# Antibody swaps against a DUF1659 domain-containing protein: worked problems

The target is a DUF1659 domain-containing protein from a Bacillota bacterium.

Target sequence: MPVTKVALDSRLQVRYQTGVNEQGDPVYSTRNLGSVRADSDDQSLWTVAAVIAGLQQLPVAEVRRVDYAVLTETP

Starting antibody Fv, heavy chain (HC) and light chain (LC): VH: EVQLQQSGPELVKPGASVKMSCKASGYTFTFFFMHWVKQKPGQGLEWIGYILVLFDATKYNEKFKGKATLTSDKSSSTAYMELSSLASEDSAVYYCARGWLLSTFDYWGQGTLVTVSA VL: NIMMTQSPSSLAVSAGEKVTMSCKSSQSLIDDDADDADLAWYQQKPGQSPKLLIYWASNRFSGVPDRFTGSGSGTDFTLTISSVQAEDLAVYYCHQSFFDDTFGGGTKLEIK

A model of the two together, with the target as the first chain:
Amino acid sequence: MPVTKVALDSRLQVRYQTGVNEQGDPVYSTRNLGSVRADSDDQSLWTVAAVIAGLQQLPVAEVRRVDYAVLTETP
Amino acid sequence: EVQLQQSGPELVKPGASVKMSCKASGYTFTFFFMHWVKQKPGQGLEWIGYILVLFDATKYNEKFKGKATLTSDKSSSTAYMELSSLASEDSAVYYCARGWLLSTFDYWGQGTLVTVSA
Amino acid sequence: NIMMTQSPSSLAVSAGEKVTMSCKSSQSLIDDDADDADLAWYQQKPGQSPKLLIYWASNRFSGVPDRFTGSGSGTDFTLTISSVQAEDLAVYYCHQSFFDDTFGGGTKLEIK
Repeated sequence: MPVTKVALDSRLQVRYQTGVNEQGDPVYSTRNLGSVRADSDDQSLWTVAAVIAGLQQLPVAEVRRVDYAVLTETP
Repeated sequence: EVQLQQSGPELVKPGASVKMSCKASGYTFTFFFMHWVKQKPGQGLEWIGYILVLFDATKYNEKFKGKATLTSDKSSSTAYMELSSLASEDSAVYYCARGWLLSTFDYWGQGTLVTVSA
Repeated sequence: NIMMTQSPSSLAVSAGEKVTMSCKSSQSLIDDDADDADLAWYQQKPGQSPKLLIYWASNRFSGVPDRFTGSGSGTDFTLTISSVQAEDLAVYYCHQSFFDDTFGGGTKLEIK
């Protein structure tokens, strides 16, 4: 049976360092910025994340995009 | 101080359209999402959609596609919602709400009452 | 669609009593590797706009009294009012923002 991939909203996140562990390695926290359209381009998402992180003065280590999808039978 | 001031009540006939406004102040309008929420009298809350002002990017609840149109004017810091082909089920209070952290609605307008009456 | 179910639909308590209300989602509201669930609680007093109480399931919004506590994770969430006051008369809505935005049906709190 053929299947179709149906994209769901993408998640926009930032990671920032909160400390170090006993070995001296960085420890991170991940803050959800929220859901965005799956068809959002990466540059636009980067810009949104940078604005939000700047407003909150977060020491951002990375910006993440998490994509979700459902596989369903083709109608 | 963040404030969202909505336009006044509307009495309209079936089949007409209405365009309501939500004027933002006290923050940088372009950096936030503006969401719209419907509440029929004595009933719960129903999300309509949002506009991400910086990019004029919109998303709609599927139920409201073709019913609602979201726009904004950056120069006046005002978001708009137009409702088309009004019917009795469209009678409600409509709220604008600022999206903090994209979808946490931290500030709400006072609501615009729309009454659809023959 | 993520469905949100609130219970009870209404309750009445005496001032000073502890109140607990439930919100359940049809699927998980937290990403892998994330610290916070995308769940919020709103208070709507008669004739007023909703006000944000709790975000990320357990974080009190600025100015919200300590008697309001959000808890839970995954799909099961609870709002607790430790000692109810007369001004807490309202409908309380939970709200998920993981995929789209969905509100629960509300829990109406009355003070005897």

Every structure and every outcome given here is computed by a model; none has been measured in an experiment.

1. Can A to H at LC position 34, in CDR-L1 (residues are counted sequentially along each chain), be regarded as beneficial for engagement of the target? Prediction: No, it is detrimental; modelled binding is plainly worse, and the starting design remains the current lead. In that lead, LC A34 is a small side chain making only slight contact with target Q13, T30 and N32. With histidine, the model settles on no reliable placement, so there are no new contacts to read. A likely reason is size: the imidazole ring is far bulkier than a methyl group, and this spot may have no room for it.

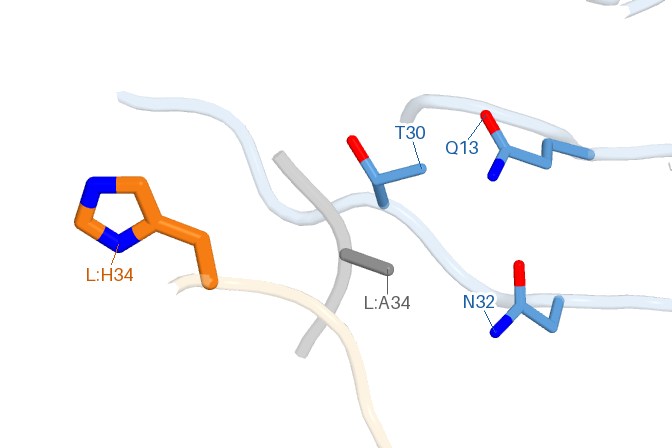
LC A34 (gray) and its replacement H34 (orange), laid onto the earlier design's pose, with target Q13, T30 and N32 in blue. Only one of the repeated predictions is pictured each time, with dashes for its possible hydrogen bonds; the text counts only contacts that most of the models share.

2. For the F to H variant at LC position 99, in CDR-L3, indicate the direction of any change in binding to the target. Prediction: Downward; binding is expected to deteriorate plainly, and the current lead stays as it was. LC F99 rests against target L8, D9 and Y68 in the lead. The histidine variant has no dependable modelled interface, so what H99 would touch is unknown. Histidine keeps an aromatic ring but a smaller, more polar one, which probably suits contact with L8 and Y68 less well than phenylalanine does.

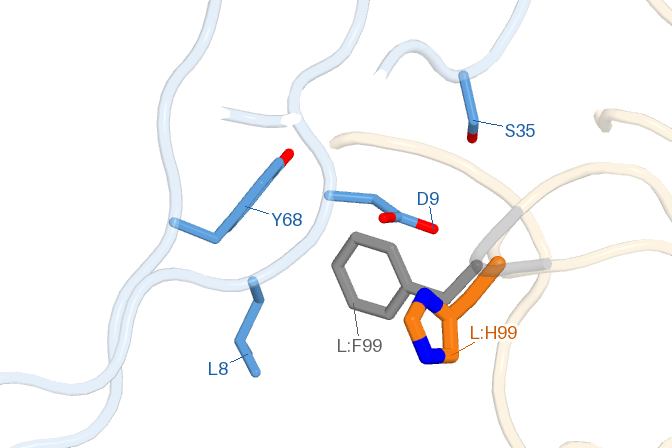
LC F99 to H, shown with target L8, D9, S35 and Y68.

3. Is D to H at LC position 31, in CDR-L1, tolerated without loss of affinity? Prediction: No, affinity is lost, and by a large margin; the current lead does not change. LC D31 is a busy residue, forming a salt bridge with target R11 and hydrogen bonds to Q13 and Y68. No trustworthy pose emerges for the variant. The swap removes a negative charge that faces an arginine, and histidine can itself carry a partial positive charge, so the loss of charge pairing is the likely cause.

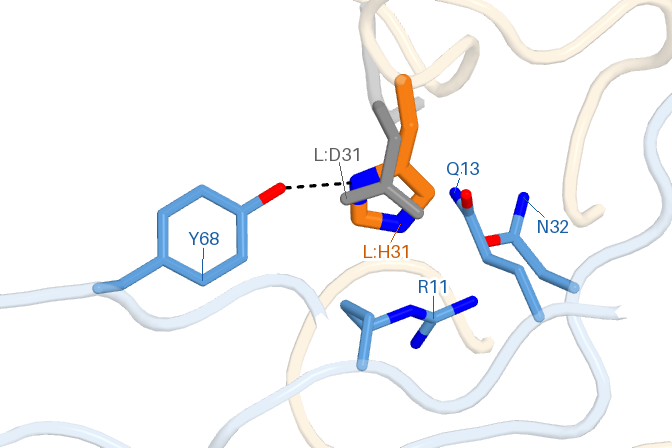
LC D31 to H, shown with target R11, Q13, N32 and Y68.

4. Can F to L at LC position 98, in CDR-L3, be regarded as beneficial for engagement of the target? Prediction: No, it is detrimental; modelled binding is plainly worse and the lead is retained. In the lead, the backbone of LC F98 hydrogen-bonds to target R11 and S35, while its ring lies against R11. The model gives no firm placement for L98. Leucine has a backbone too, so those hydrogen bonds are not ruled out by the swap itself. What it certainly lacks is the aromatic ring, and that may be what the contact with R11 needs.

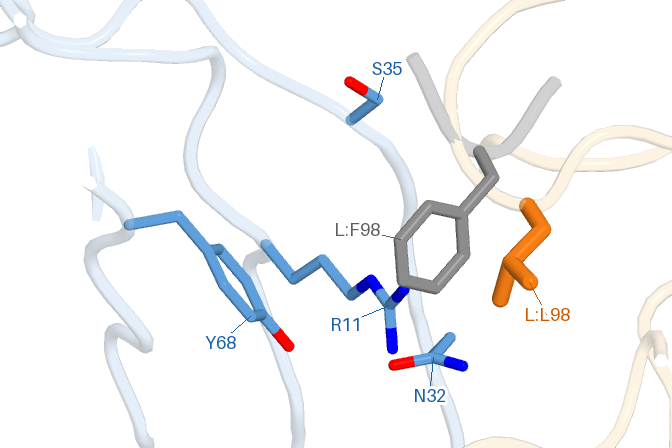
LC F98 to L, shown with target R11, N32, S35 and Y68.

5. For the F to M variant at HC position 32, in CDR-H1, indicate the direction of any change in binding to the target. Prediction: No directional change; the variant is computed to bind about as well as the lead, so it is not carried forward. HC F32 sits against target L55. In the variant, M32 still reaches L55, but only lightly. Both side chains are nonpolar, which may be why trading one for the other costs so little beside a leucine.

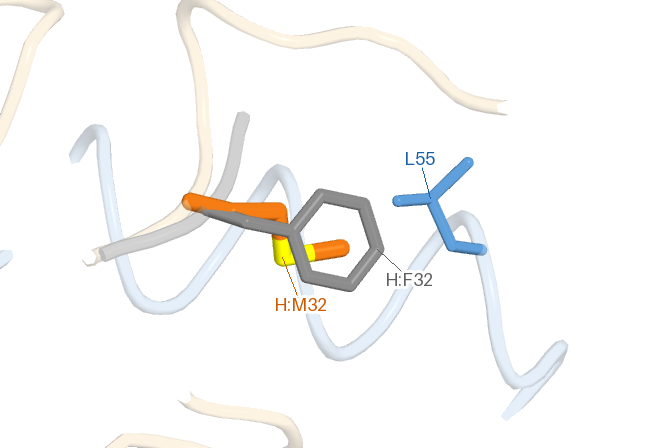
HC F32 to M, shown with target L55.

6. Is D to Y at LC position 31 tolerated without loss of affinity? Prediction: No, affinity is lost, to a plain degree, and the current lead stands. The residue being replaced is the aspartate that pairs with target R11 and hydrogen-bonds to Q13 and Y68. The variant's interface cannot be modelled with confidence. Tyrosine can still form hydrogen bonds, but it is neutral and much larger, so the missing negative charge opposite R11 is the likeliest explanation.

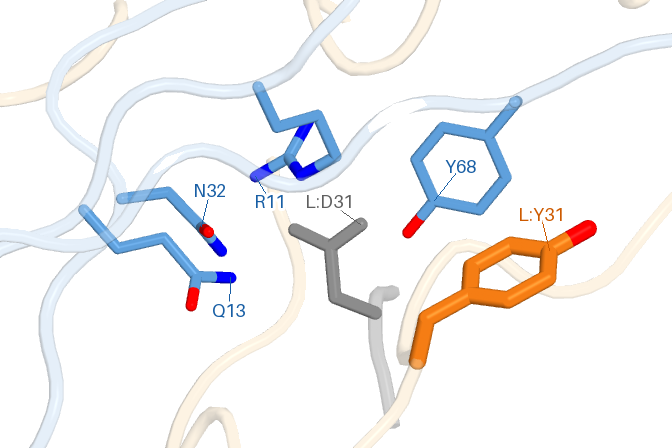
LC D31 to Y, shown with target R11, Q13, N32 and Y68.

7. Can D to S at LC position 31 be regarded as beneficial for engagement of the target? Prediction: No, it is detrimental; binding is expected to be plainly weaker, and the lead is kept. Serine is small and polar, so it removes the salt bridge to target R11 without adding bulk. Again the model offers no dependable pose, and the fate of the hydrogen bonds to Q13 and Y68 cannot be read. The result suggests that polarity alone does not replace the acid's charge here.

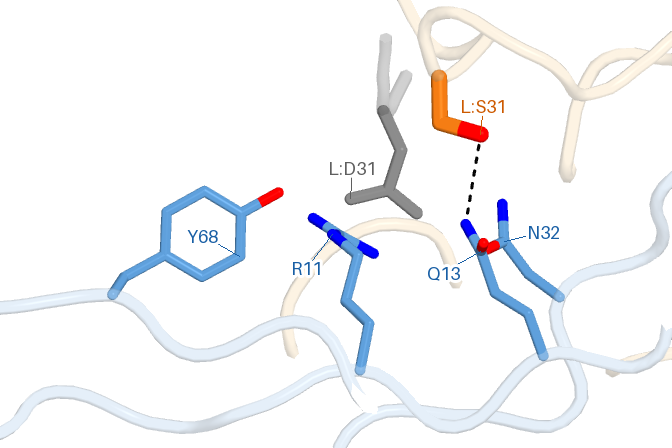
LC D31 to S, shown with target R11, Q13, N32 and Y68.

8. For the D to K variant at LC position 31, indicate the direction of any change in binding to the target. Prediction: Downward; binding is computed to deteriorate by a large margin, and the lead is unchanged. The swap exchanges a negative side chain for a positive one at the spot where the lead pairs with target R11. No reliable interface is modelled for K31. The simplest inference is electrostatic: lysine and arginine repel each other, so an attraction is not merely lost but reversed.

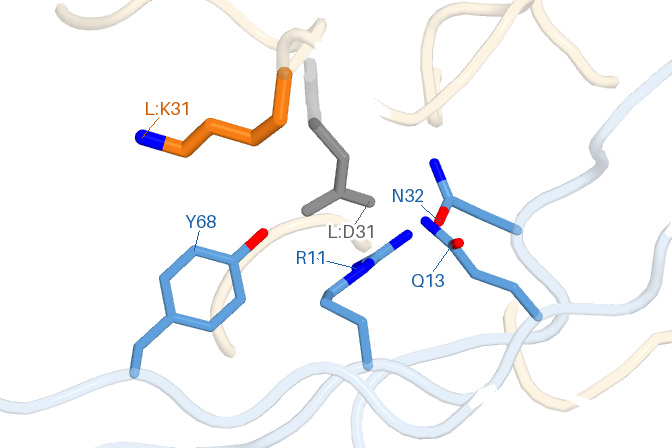
LC D31 to K, shown with target R11, Q13, N32 and Y68.

9. Is D to G at LC position 35, in CDR-L1, tolerated without loss of affinity? Prediction: No, affinity is lost, plainly though not drastically, and the variant is set aside. In the lead, the side chain of LC D35 hydrogen-bonds to target S29 and to the backbone of T30. Glycine has no side chain with which to make either bond, which probably accounts for the result. The variant's own pose is too uncertain to show whether anything else takes over.

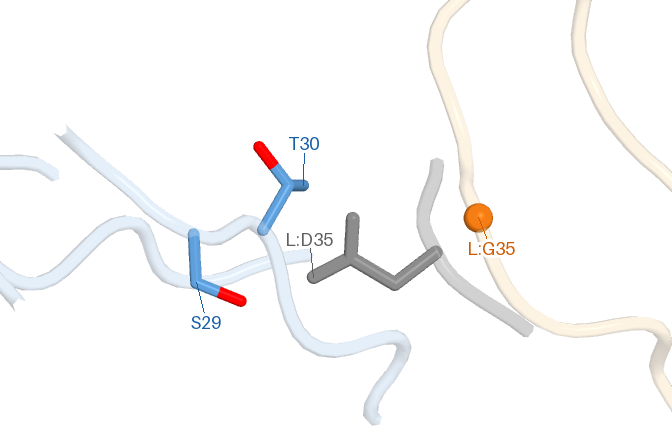
LC D35 to G, laid onto the earlier design's pose, with target S29 and T30.

10. Can F to H at HC position 31, in CDR-H1, be regarded as beneficial for engagement of the target? Prediction: No, it is inconsequential; modelled binding is about the same, so the lead is not replaced. HC F31 lies against target V51, and H31 does so as well. Elsewhere, LC D36 now touches target R31, and the side chain of LC W56 hydrogen-bonds to the backbone of N32, yet these additions bring no overall gain. The kept contact with V51 fits the flat outcome, since either ring can fill that space.

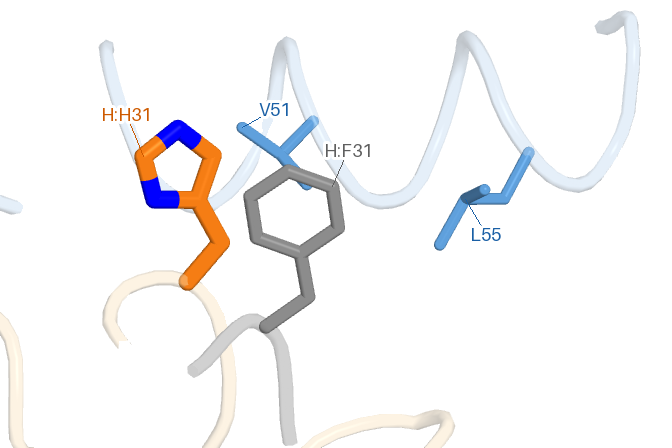
HC F31 to H, shown with target V51 and L55.

11. For the L to F variant at HC position 102, in CDR-H3, indicate the direction of any change in binding to the target. Prediction: No directional change; the variant is expected to perform about as well as the lead, which stays in place. HC L102 nestles among target L12, L33, G34 and I52. F102 keeps all four neighbors and adds V36 and V48. The surface is largely nonpolar and accepts another nonpolar side chain, but the wider contact earns no predicted advantage, a reminder that more contacts need not mean better binding.

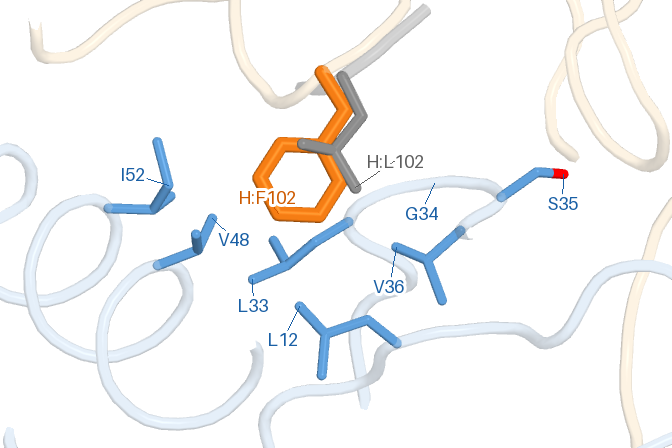
HC L102 to F, shown with target L12, L33, G34, S35, V36, V48 and I52.

12. Is S to L at LC position 97, in CDR-L3, tolerated without loss of affinity? Prediction: No, affinity is lost, and the predicted drop is large; the lead is retained. The one contact LC S97 makes in the lead is a hydrogen bond from its backbone to target R11. Leucine could in principle make the same bond, so the listed contacts do not explain the size of the loss, and the variant has no settled pose to consult. Perhaps the bulkier, nonpolar side chain disturbs the loop, but that is only a guess.

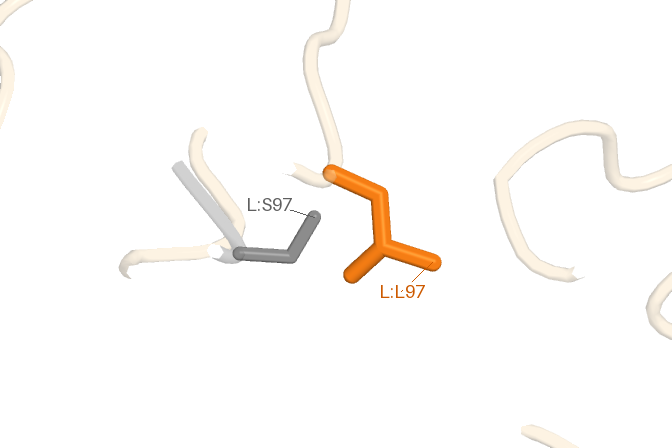
LC S97 to L, with no target residue close enough to be drawn.

13. Can L to E at HC position 102 be regarded as beneficial for engagement of the target? Prediction: No, it is detrimental; computed binding is plainly worse and the lead does not change. The swap places a negative charge where leucine meets target L12, L33, G34 and I52. No convincing interface is modelled for E102. Burying a charge against nonpolar side chains is costly when nothing nearby balances it, and that is the probable reason.

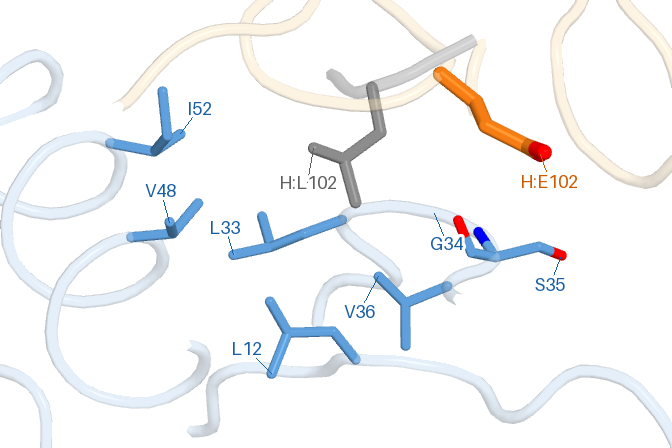
HC L102 to E, shown with target L12, L33, G34, S35, V36, V48 and I52.

14. For the F to L variant at HC position 55, in CDR-H2, indicate the direction of any change in binding to the target. Prediction: Upward; binding is expected to improve plainly, and this variant becomes the current lead. HC F55 covers target S44, T47 and V48, whereas L55 keeps only S44. The contacts therefore do not explain the gain, since the preferred side chain touches less of the target. The outcome shows only that the aromatic ring is not needed here.

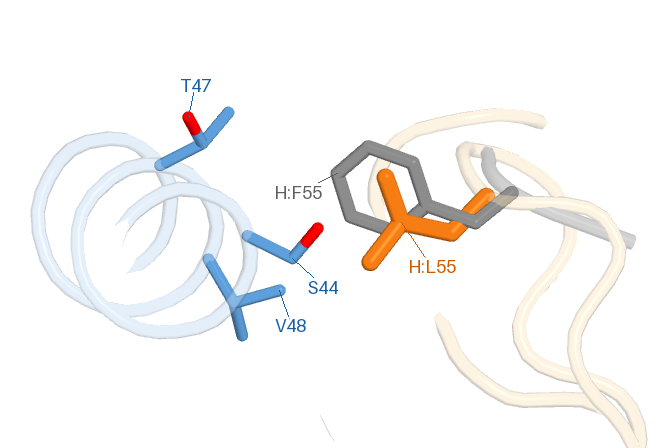
HC F55 to L, shown with target S44, T47 and V48.

15. Is L to I at HC position 102, added to the lead that carries HC L55, tolerated without loss of affinity? Prediction: Yes, and affinity even improves, by a large computed margin; this variant is the new lead. I102 stays against target L33 and G34, adds V48, and gives up L12 and I52. Its backbone also gains a hydrogen bond with the backbone of L33. On the light chain, D35 now touches T30, while the backbone bond from S97 to R11 disappears. Isoleucine is as nonpolar as leucine but differently shaped, and the new backbone bond may be part of the benefit.

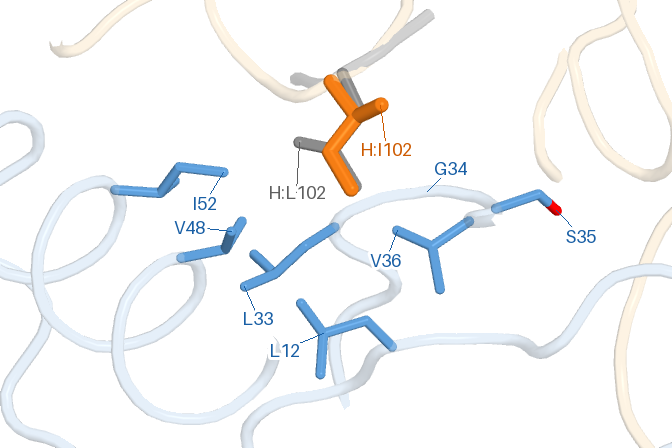
HC L102 to I, shown with target L12, L33, G34, S35, V36, V48 and I52.

16. Can F to Y at HC position 32, added to the lead with HC L55 and I102, be regarded as beneficial for engagement of the target? Prediction: Yes, it is beneficial; modelled binding is plainly better, and the variant takes over as the lead. Y32 still rests on target L55, as F32 does. Nearby, HC F31 now reaches L55 as well, and HC I102 regains contact with L12. Tyrosine keeps the aromatic ring and adds a hydroxyl, for which no new hydrogen bond is seen, so the gain may come from the neighbors' extra contacts.

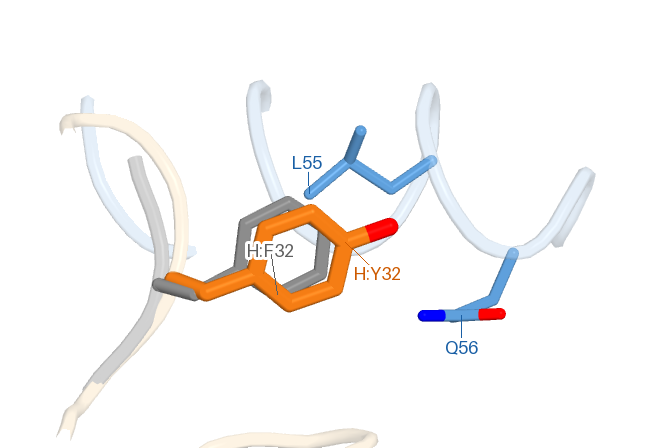
HC F32 to Y, shown with target L55 and Q56.

17. For the L to N variant at HC position 101, in CDR-H3, indicate the direction of any change in binding to the target. Prediction: Downward; binding is computed to be plainly worse, and the lead holds. N101 keeps its contact with target L33 and gains side-chain hydrogen bonds to Q56 and to the backbone of N32. Against that, HC W100 loses both its backbone and side-chain hydrogen bonds to Q56, and HC I102 loses L12. The new polar bonds apparently do not repay what the neighboring residues give up.

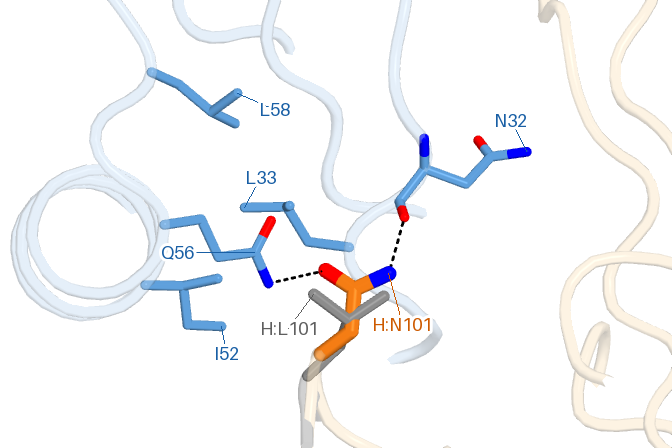
HC L101 to N, shown with target N32, L33, I52, Q56 and L58.

The best design overall is the variant carrying three heavy-chain swaps, F to L at position 55, L to I at position 102 and F to Y at position 32, and it is predicted to bind far better than the start.

Final antibody Fv, HC and LC: VH: EVQLQQSGPELVKPGASVKMSCKASGYTFTFYFMHWVKQKPGQGLEWIGYILVLLDATKYNEKFKGKATLTSDKSSSTAYMELSSLASEDSAVYYCARGWLISTFDYWGQGTLVTVSA VL: NIMMTQSPSSLAVSAGEKVTMSCKSSQSLIDDDADDADLAWYQQKPGQSPKLLIYWASNRFSGVPDRFTGSGSGTDFTLTISSVQAEDLAVYYCHQSFFDDTFGGGTKLEIK

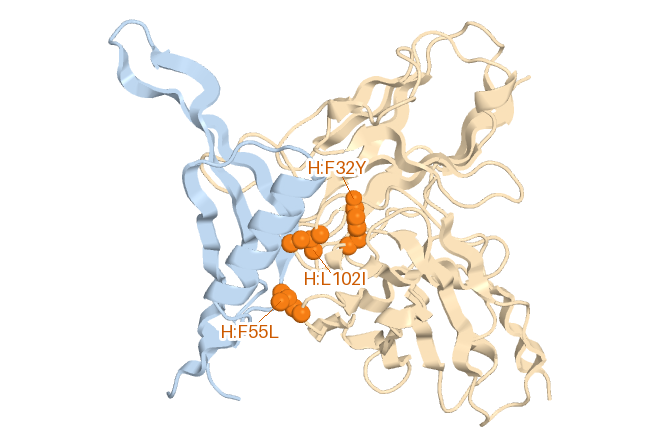
The whole final complex, with the target in pale blue, the binder in pale orange and the side chains that differ from the start as orange spheres.

What does this target want from a binder? The predictions favor acids in CDR-L1, facing a basic patch. LC D31 pairs with target R11, and all four replacements tried there lose, most heavily the positively charged lysine and histidine. LC D35 also appears to need its side chain, for S29 and T30. In the final model, D33, D36 and D38 pair with R64, R31 and R11; they are untested, but keeping them is the cautious choice.

In CDR-L3, the predictions favor phenylalanine at LC 98 and 99 over the single alternative tried at each. They also favor small residues at LC 34 and 97, where a larger one is expected to hurt.

The heavy chain meets a mostly nonpolar surface. At HC 102, beside target L33, G34 and V48, isoleucine is favored, leucine and phenylalanine look equivalent to each other, and a negative charge should be avoided. HC 101 favors leucine over asparagine, even though asparagine gains hydrogen bonds. At HC 32, tyrosine is favored next to L55, while methionine merely matches phenylalanine. HC 31 accepts phenylalanine or histidine against V51. HC 55 favors leucine over phenylalanine, for reasons the contacts leave open. The later gains were modelled on top of earlier swaps, so their size in another background is uncertain.